This site posed a mixed chemical problem. The target, a DNA-binding protein from Caudoviricetes (or possibly one domain of it), presented helices bearing both hydrophobic and basic side chains, next to a strongly acidic C-terminal tail. A binder had to suit these very different surfaces at once.

Target sequence: MTMQHSTAEKRKRAERLVENLPDMLTASEVMEFFRVSRTTVGEWLKNGSLPGSMKIGRDWRIPKTDIIDLAIKMYGNTEETGEED

Starting binder, a nanobody: QVQLQESGGGLVQAGGSLRVSCAASGRGASSATMAWFRQAPGKEREFLAAMNSDGFTLYGDSVRGRFTISRDYAKNSVDLQLDGLRPEDTAVYYCAAMLLVRRRGRLELRFYWGQGTQVTVSS

Predicted structure:
């Protein structure tokens, strides 16, 4: 029997994935989490992929909820692999 | 663990097209989110496109409309069609597989990278 993850399950898994991130992220922290360049994060900020973000002075503040929403889209049905140490 | 092998790079004139391919194998490969990145000399690695196991796609803005990601789930391969190539697209193109790994009770995002394939666009 093949089962798909529900919306609630996808969100719970994404929340676990990001549990150690701050509630508001800098662009650098987003770069590190997704392994992408500053240019890519800038593009995501401009195109609405991180819609709750706000610019404070010269810096961006990205809410963790935006990271959760993107992770749900990207990894919501990805199976877990690996093992504990 | 996942093993990745890219192919399809080469030399092409400006305005031309290439198709780069990535074959994935190993535990978790079929459920992984597959992505393409590139890195030009002296530049940071740049995200191009991703496709998850369900067909959701995400593109970088700089390549939207010119590059198309596709995935063959039966062969466990992901392709990137590169159209309208320009000299500034010259780079090593890397395939990546992104998996969820549980380690020490924590859920982590893990990246597996291919060796890369060179794309060179002449003027």
């Amino acid at each position: 029997m093949t089962m798909q993850h529900s919306t609630a399950e996808k969100r719970k898994r994404a929340e676990r994935l990001v549990e150690n991130l701050p509630d508001m992220l800098t662009a650098s922290e987003v770069m590190e989490f997704f392994r992408v360049s500053r240019t890519t994060v800038g593009e995501w900020l401009k195109n609405g992929s991180l819609p709750g973000s706000m610019k404070i002075g010269r810096d961006w503040r990205i809410p963790k909820t935006d990271i959760i929403d993107l992770a749900i889209k990207m990894y919501g049905n990805t199976e877990e692999t690996g093992e504990e140490d | 663990q996942v093993q990745l092998q890219e192919s399809g790079g080469g030399l092409v004139q400006a305005g031309g097209s290439l198709r780069v391919s990535c074959a994935a194998s190993g535990r978790g490969a079929s459920s992984a989110t597959m992505a393409w990145f590139r890195q030009a000399p002296g530049k940071e690695r740049e995200f191009l496109a991703a496709m998850n196991s369900d067909g959701f796609t995400l593109y970088g803005d700089s390549v939207r409309g010119r590059f198309t990601i596709s995935r063959d789930y039966a062969k466990n391969s992901v392709d990137l069609q590169l159209d309208g190539l320009r000299p500034e697209d010259t780079a090593v193109y890397y395939c990546a597989a992104m998996l969820l790994v549980r380690r020490r009770g924590r859920l982590e995002l893990r990246f597996y990278w291919g060796q890369g394939t060179q794309v060179t666009v002449s003027s």

All structures were modelled, and computation, not experiment, decided whether a change strengthened, weakened or preserved binding. Numbering runs sequentially along each chain, not by an antibody scheme. Every substitution was in the binder, and each mutant was built from and compared with the best design so far, called the parent.

## Mutant 1: R102→F

R102, in CDR3, formed a salt bridge with target E80 and backbone hydrogen bonds with target T81 and E83, despite lying near the target's like-charged R16. R102→F was predicted to leave the binder less able to bind. No reliable complex emerged, but an uncharged ring plausibly suited the acidic tail poorly.

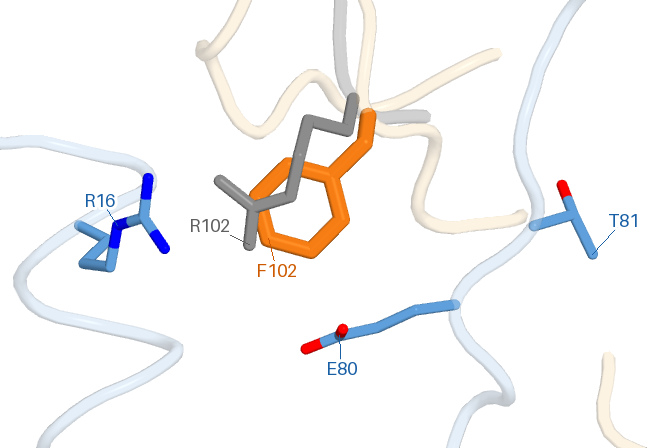
R102→F beside target R16, E80 and T81, with the old side chain gray, the new one orange and target residues blue. The close-ups each come from a single predicted structure, whose polar contacts are dashed; the description keeps to bonds found in a majority of the models.

## Mutant 2: S31→W, R103→K, E108→D

S31, in CDR1, packed against and hydrogen-bonded to target T78 and E79. In CDR3, R103 paired with target D85, and E108 grazed target L17. With these substitutions, the predicted complex was weaker. Its geometry was uncertain; tryptophan replacing a closely held serine was the most drastic change, though not a proven cause.

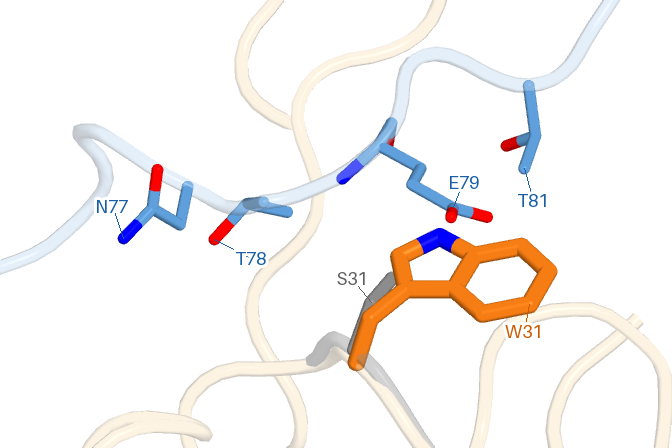
S31→W laid onto the parent's pose, near target N77, T78, E79 and T81.

## Mutant 3: S53→G, R102→P

S53, in CDR2, only brushed target N77, while R102 held the tail. Scored against the parent, this mutant's predicted binding was worse, with no dependable pose. Proline lacks both a positive charge and a backbone NH, so it may have loosened the pairing with the tail.

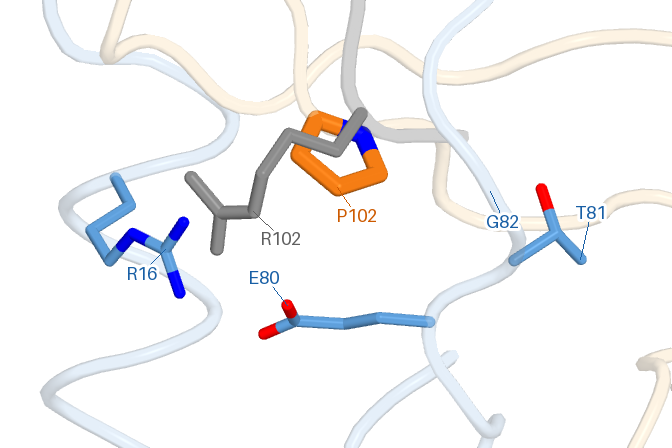
R102→P near target R16, E80, T81 and G82.

## Mutant 4: R27→S, D54→G

R27, in CDR1, scarcely reached target T81, whereas D54, in CDR2, packed against and hydrogen-bonded to target N77. Introducing both substitutions sharply lowered predicted binding and left the pose unresolved. Glycine could not supply D54's side-chain bond, and losing R27 may also have reduced attraction to the acidic tail.

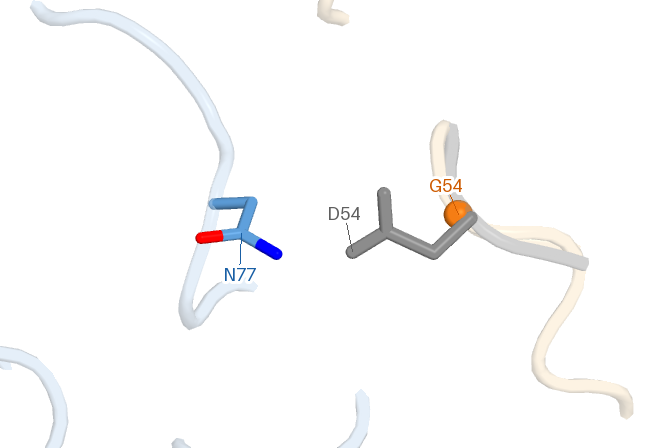
D54→G laid onto the parent's pose, beside target N77.

## Mutant 5: L58→I, R103→H

L58, in CDR2, rested on target W44, and R103 formed a salt bridge with target D85. Once substituted, the binder was predicted to be neither tighter nor weaker, and the parent stayed. I58 kept the hydrophobic contact, while H103 packed against target E84 instead, suggesting that the terminal salt bridge was dispensable.

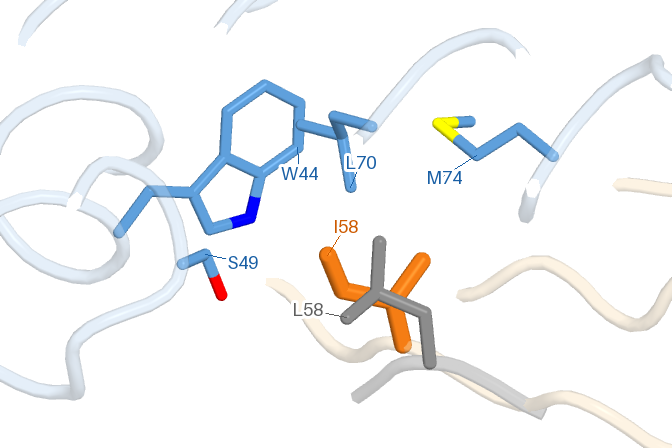
L58→I among target W44, S49, L70 and M74.

## Mutant 6: G28→S, F111→G

G28, in CDR1, made no lasting contact, while F111, in CDR3, lay against target F34 and R35. The pair yielded a binder expected to grip less firmly. No convincing pose was found, but removing the ring probably left that patch uncovered.

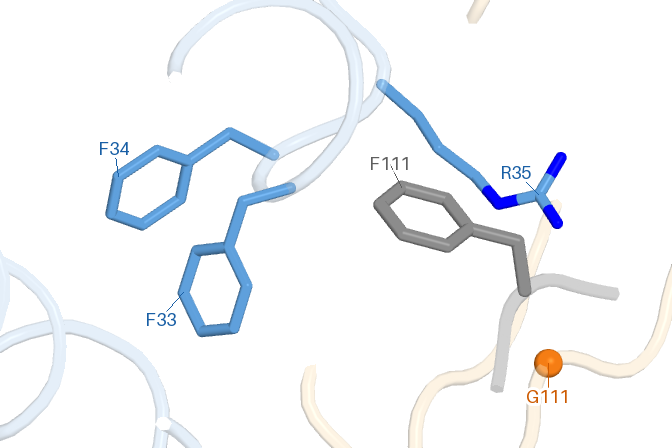
F111→G near target F33, F34 and R35.

## Mutant 7: L100→W, V101→Y

In CDR3, L100 packed against target L17, T78 and E80 and shared a backbone hydrogen bond with target T81, which V101 just skimmed. This mutant was predicted to be far less able to bind, and could not be placed reliably. Adjacent large rings may have crowded the junction of helix and tail.

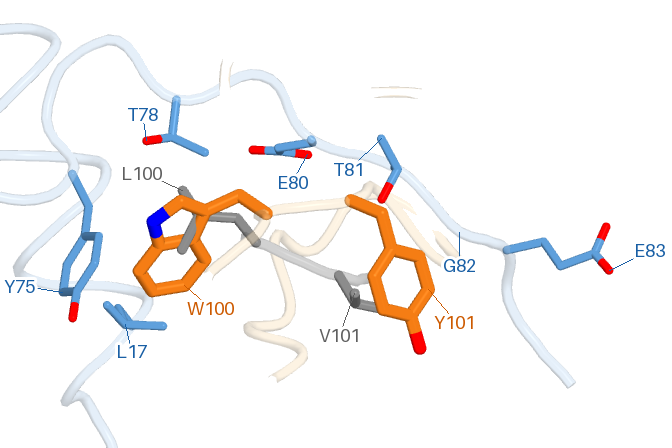
L100→W and V101→Y laid onto the parent's pose, near target L17, Y75, T78, E80 and T81.

## Mutant 8: G28→H, R102→K

G28 had no steady partner, and R102 bonded to target E80, T81 and E83. With both replaced, the predicted complex was about as tight, so the parent remained. K102 lost those bonds, but H28 hydrogen-bonded to target E79 and packed against target T81. The retained positive charge, the new CDR1 contact, or both may have compensated.

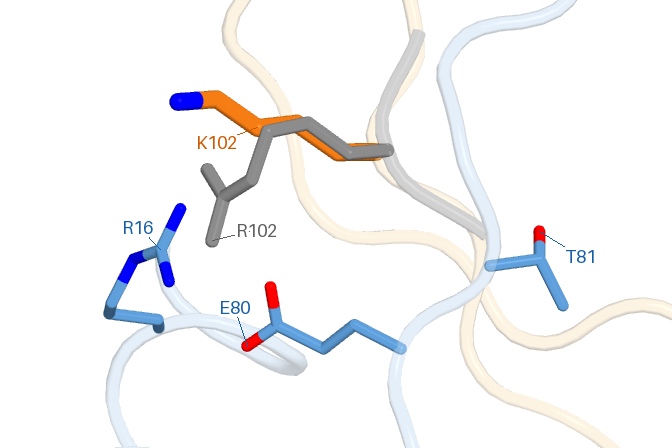
R102→K near target R16, E80 and T81.

## Mutant 9: M98→I

M98, in CDR3, packed against target Y75. Scored against the parent, M98→I was judged better in predicted binding and became the new parent. I98 touched the same ring, while contacts shifted elsewhere: binder S31 gained a bond to target E79 and binder R64 paired with target E43, though binder F37 left target V36. The stiffer, β-branched side chain may have steadied the loop.

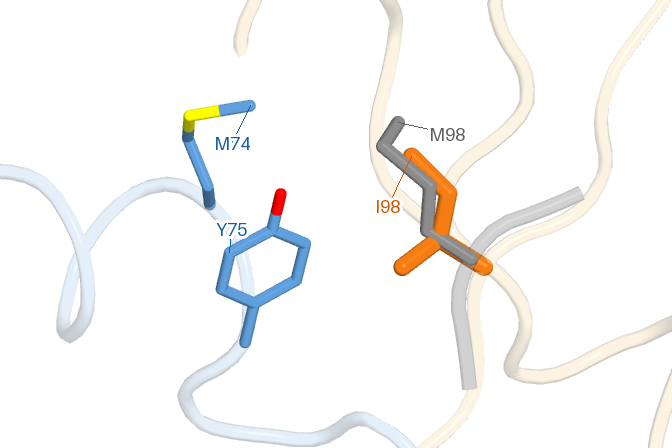
M98→I beside target M74 and Y75.

## Mutant 10: D54→Q, R106→K, L109→D

D54 hydrogen-bonded to target N77. In CDR3, R106 brushed target E19 and N20, and L109 sat against target L17, F33 and Y75. Introducing these substitutions greatly lowered predicted binding, leaving no trustworthy pose. Burying a carboxylate among hydrophobic side chains is costly, making D109 a likely contributor.

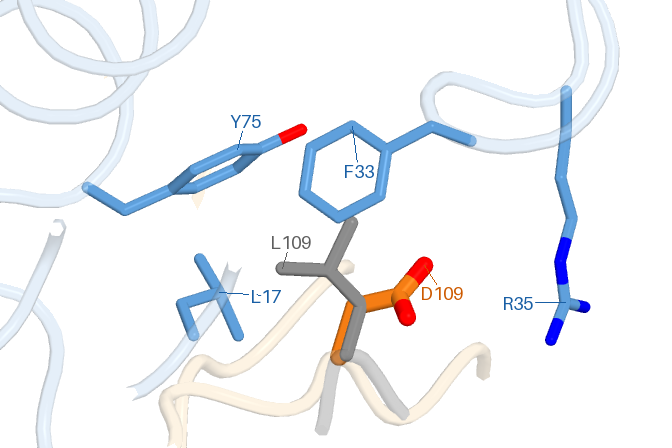
L109→D laid onto the parent's pose, near target L17, F33, R35 and Y75.

## Mutant 11: L99→F, R103→N, L109→W

In CDR3, L99 packed against target T78 and T81, R103 now hardly reached target D85, and L109 occupied the hydrophobic patch. Once substituted, the binder was predicted to be much weaker. W109 actually added packing with target F34 and a hydrogen bond to the target F33 backbone. However, F99 lost target T78, and binder S31 lost contacts with target T78 and E79. The added bulk perhaps displaced the tail.

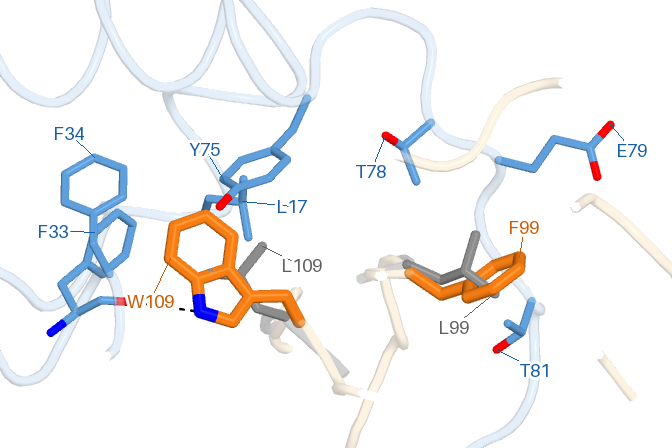
L109→W and L99→F near target L17, F33, F34, Y75, T78, E79 and T81.

## Mutant 12: S31→H, N52→Y

S31 held target T78 and E79, and N52, in CDR2, hydrogen-bonded to the backbone of target K73. The pair yielded a binder expected to grip far less firmly. The pose was uncertain, but either ring may have been too large for these close polar contacts.

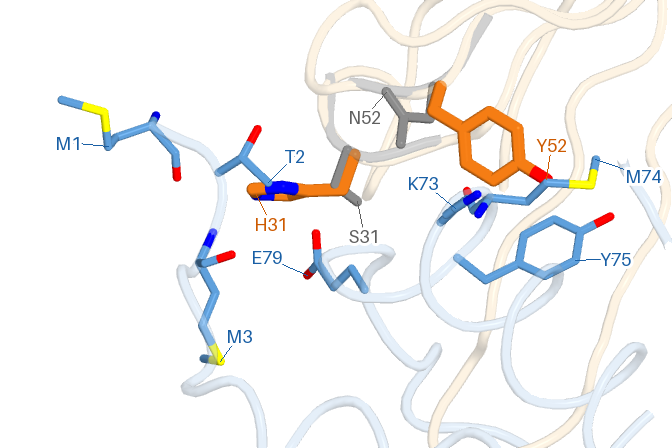
S31→H and N52→Y laid onto the parent's pose, near target T2, K73, M74, Y75 and E79.

## Mutant 13: S31→N, R110→G

S31 bonded to target T78 and E79, while R110, in CDR3, had no stable partner. This mutant was predicted to be about as able to bind, and was not kept. N31 only grazed target N77, T78 and E79, and G110 made no lasting contact. Serine's bonds thus seemed replaceable, and size may have mattered more at binder position 31.

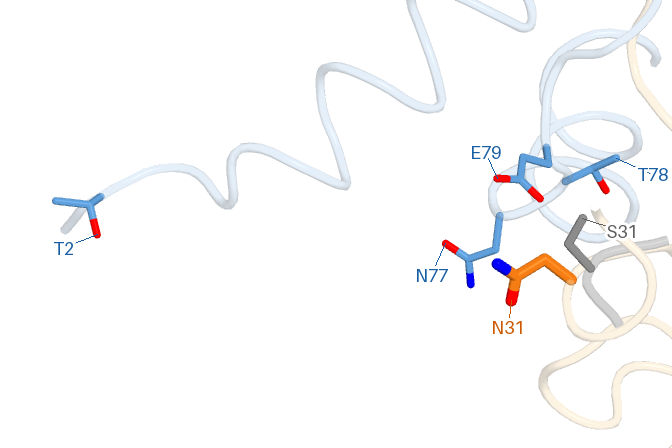
S31→N near target T2, N77, T78 and E79.

## Mutant 14: S53→T, F56→G, L100→F

S53 brushed target T2 and N77; F56, in CDR2, covered target K73 and M74; and L100 lay between target L17 and the tail. With all three replaced, the predicted complex was much weaker and had no settled pose. Lost packing at binder position 56 or crowding at 100 could each have been responsible.

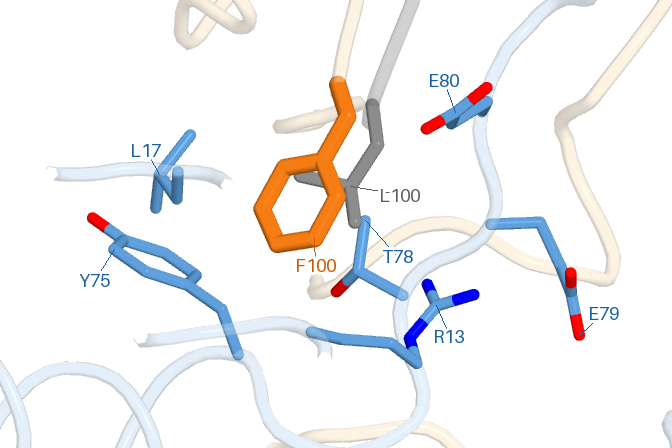
L100→F among target R13, L17, Y75, T78, E79 and E80.

## Mutant 15: A50→L, L100→I

A50, in CDR2, made no steady contact, while L100 packed against target L17, T78 and E80. Scored against the parent, this mutant's predicted binding was better, and both substitutions were carried forward. L50 reached target M74. I100 kept target L17 and the backbone bond to target T81, and binder R102 regained its own bond to that residue. Leucine may have filled a hydrophobic gap while isoleucine supported the tail pairing, but their contributions were not separated.

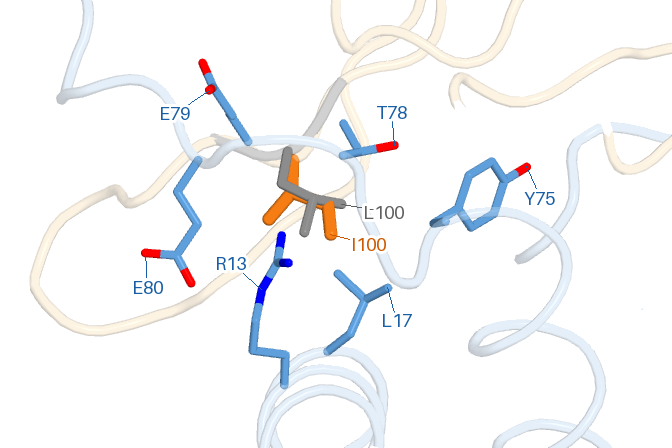
L100→I among target R13, L17, Y75, T78, E79 and E80.

## Mutant 16: F111→Y

F111 lay against target R35. Introducing F111→Y left predicted binding essentially intact, and the parent stood. Y111 kept that packing and hydrogen-bonded to the target F34 backbone. The new bond may merely have replaced one to water.

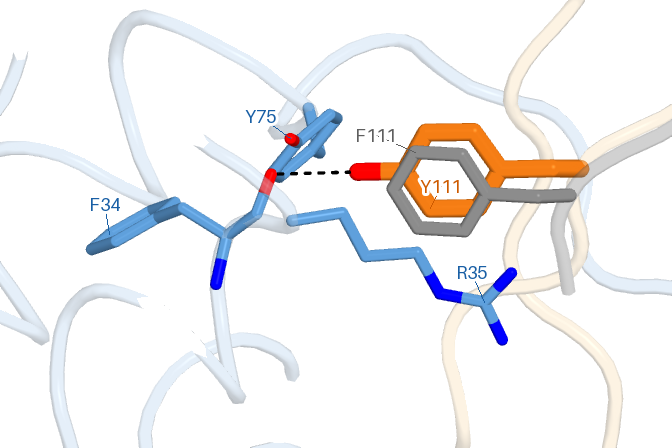
F111→Y near target F34, R35 and Y75.

## Mutant 17: G28→S, L109→Q, F111→Y

G28 lacked a steady partner, L109 packed against target L17, F33 and Y75, and F111 against target R35. Once substituted, the binder was predicted to be tighter, and became the parent. S28 hydrogen-bonded to target E79. Q109 still packed against target F33 and Y75 and bonded to the target F33 backbone, plausibly satisfying a polar group without aspartate's charge or tryptophan's bulk. Y111 stayed on target R35. Since F111→Y alone had been neutral, the gain probably involved S28, Q109 or both.

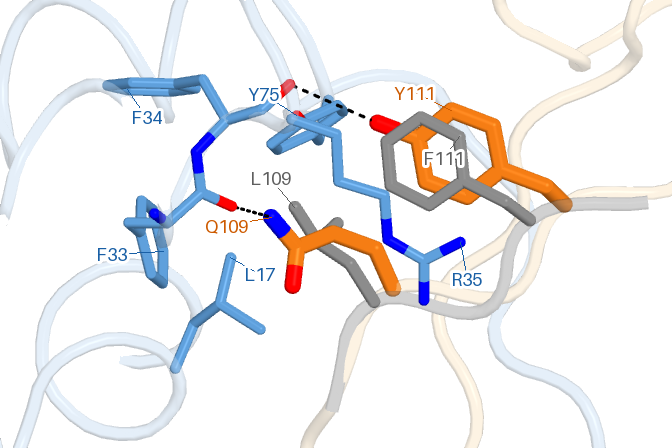
L109→Q and F111→Y near target L17, F33, F34, R35 and Y75.

## What the target wanted

The best design was mutant 17, carrying G28→S, A50→L, M98→I, L100→I, L109→Q and F111→Y. Its modelled interface was confident, and its predicted binding far exceeded that of the starting nanobody.

Final sequence: QVQLQESGGGLVQAGGSLRVSCAASGRSASSATMAWFRQAPGKEREFLALMNSDGFTLYGDSVRGRFTISRDYAKNSVDLQLDGLRPEDTAVYYCAAILIVRRRGRLEQRYYWGQGTQVTVSS

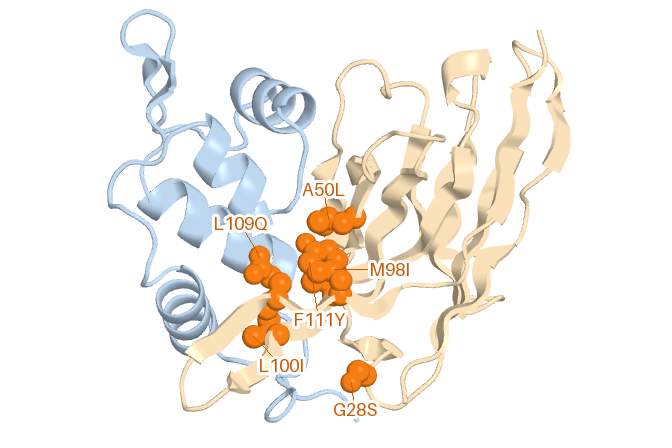
The final complex, with the target pale blue, the binder pale orange and side chains that differ from the start as orange spheres.

On the helices, the predictions favored hydrophobic cover: binder L50, F56 and L58 around target M74, binder I98 on target Y75, and binder I100 and L107 on target L17. At the edge of this surface, they favored neutral Q109 against target F33 and an aromatic ring at binder position 111 against target R35.

Toward the tail, they favored polar partners: binder T33 and N52 for the backbone of target M74 and K73, binder D54 for target N77, and small residues at binder positions 28 and 31 near target E79. Binder positions 100 and 102 paired backbone to backbone with the tail, with a positive side chain preferred at 102.

The predictions argued against large rings at binder positions 31, 52, 100 and 102, proline at 102, aspartate or tryptophan at 109, and glycine at 54, 56 or 111. Apart from R102→F, these were tested only alongside other substitutions, so each warning remained an inference.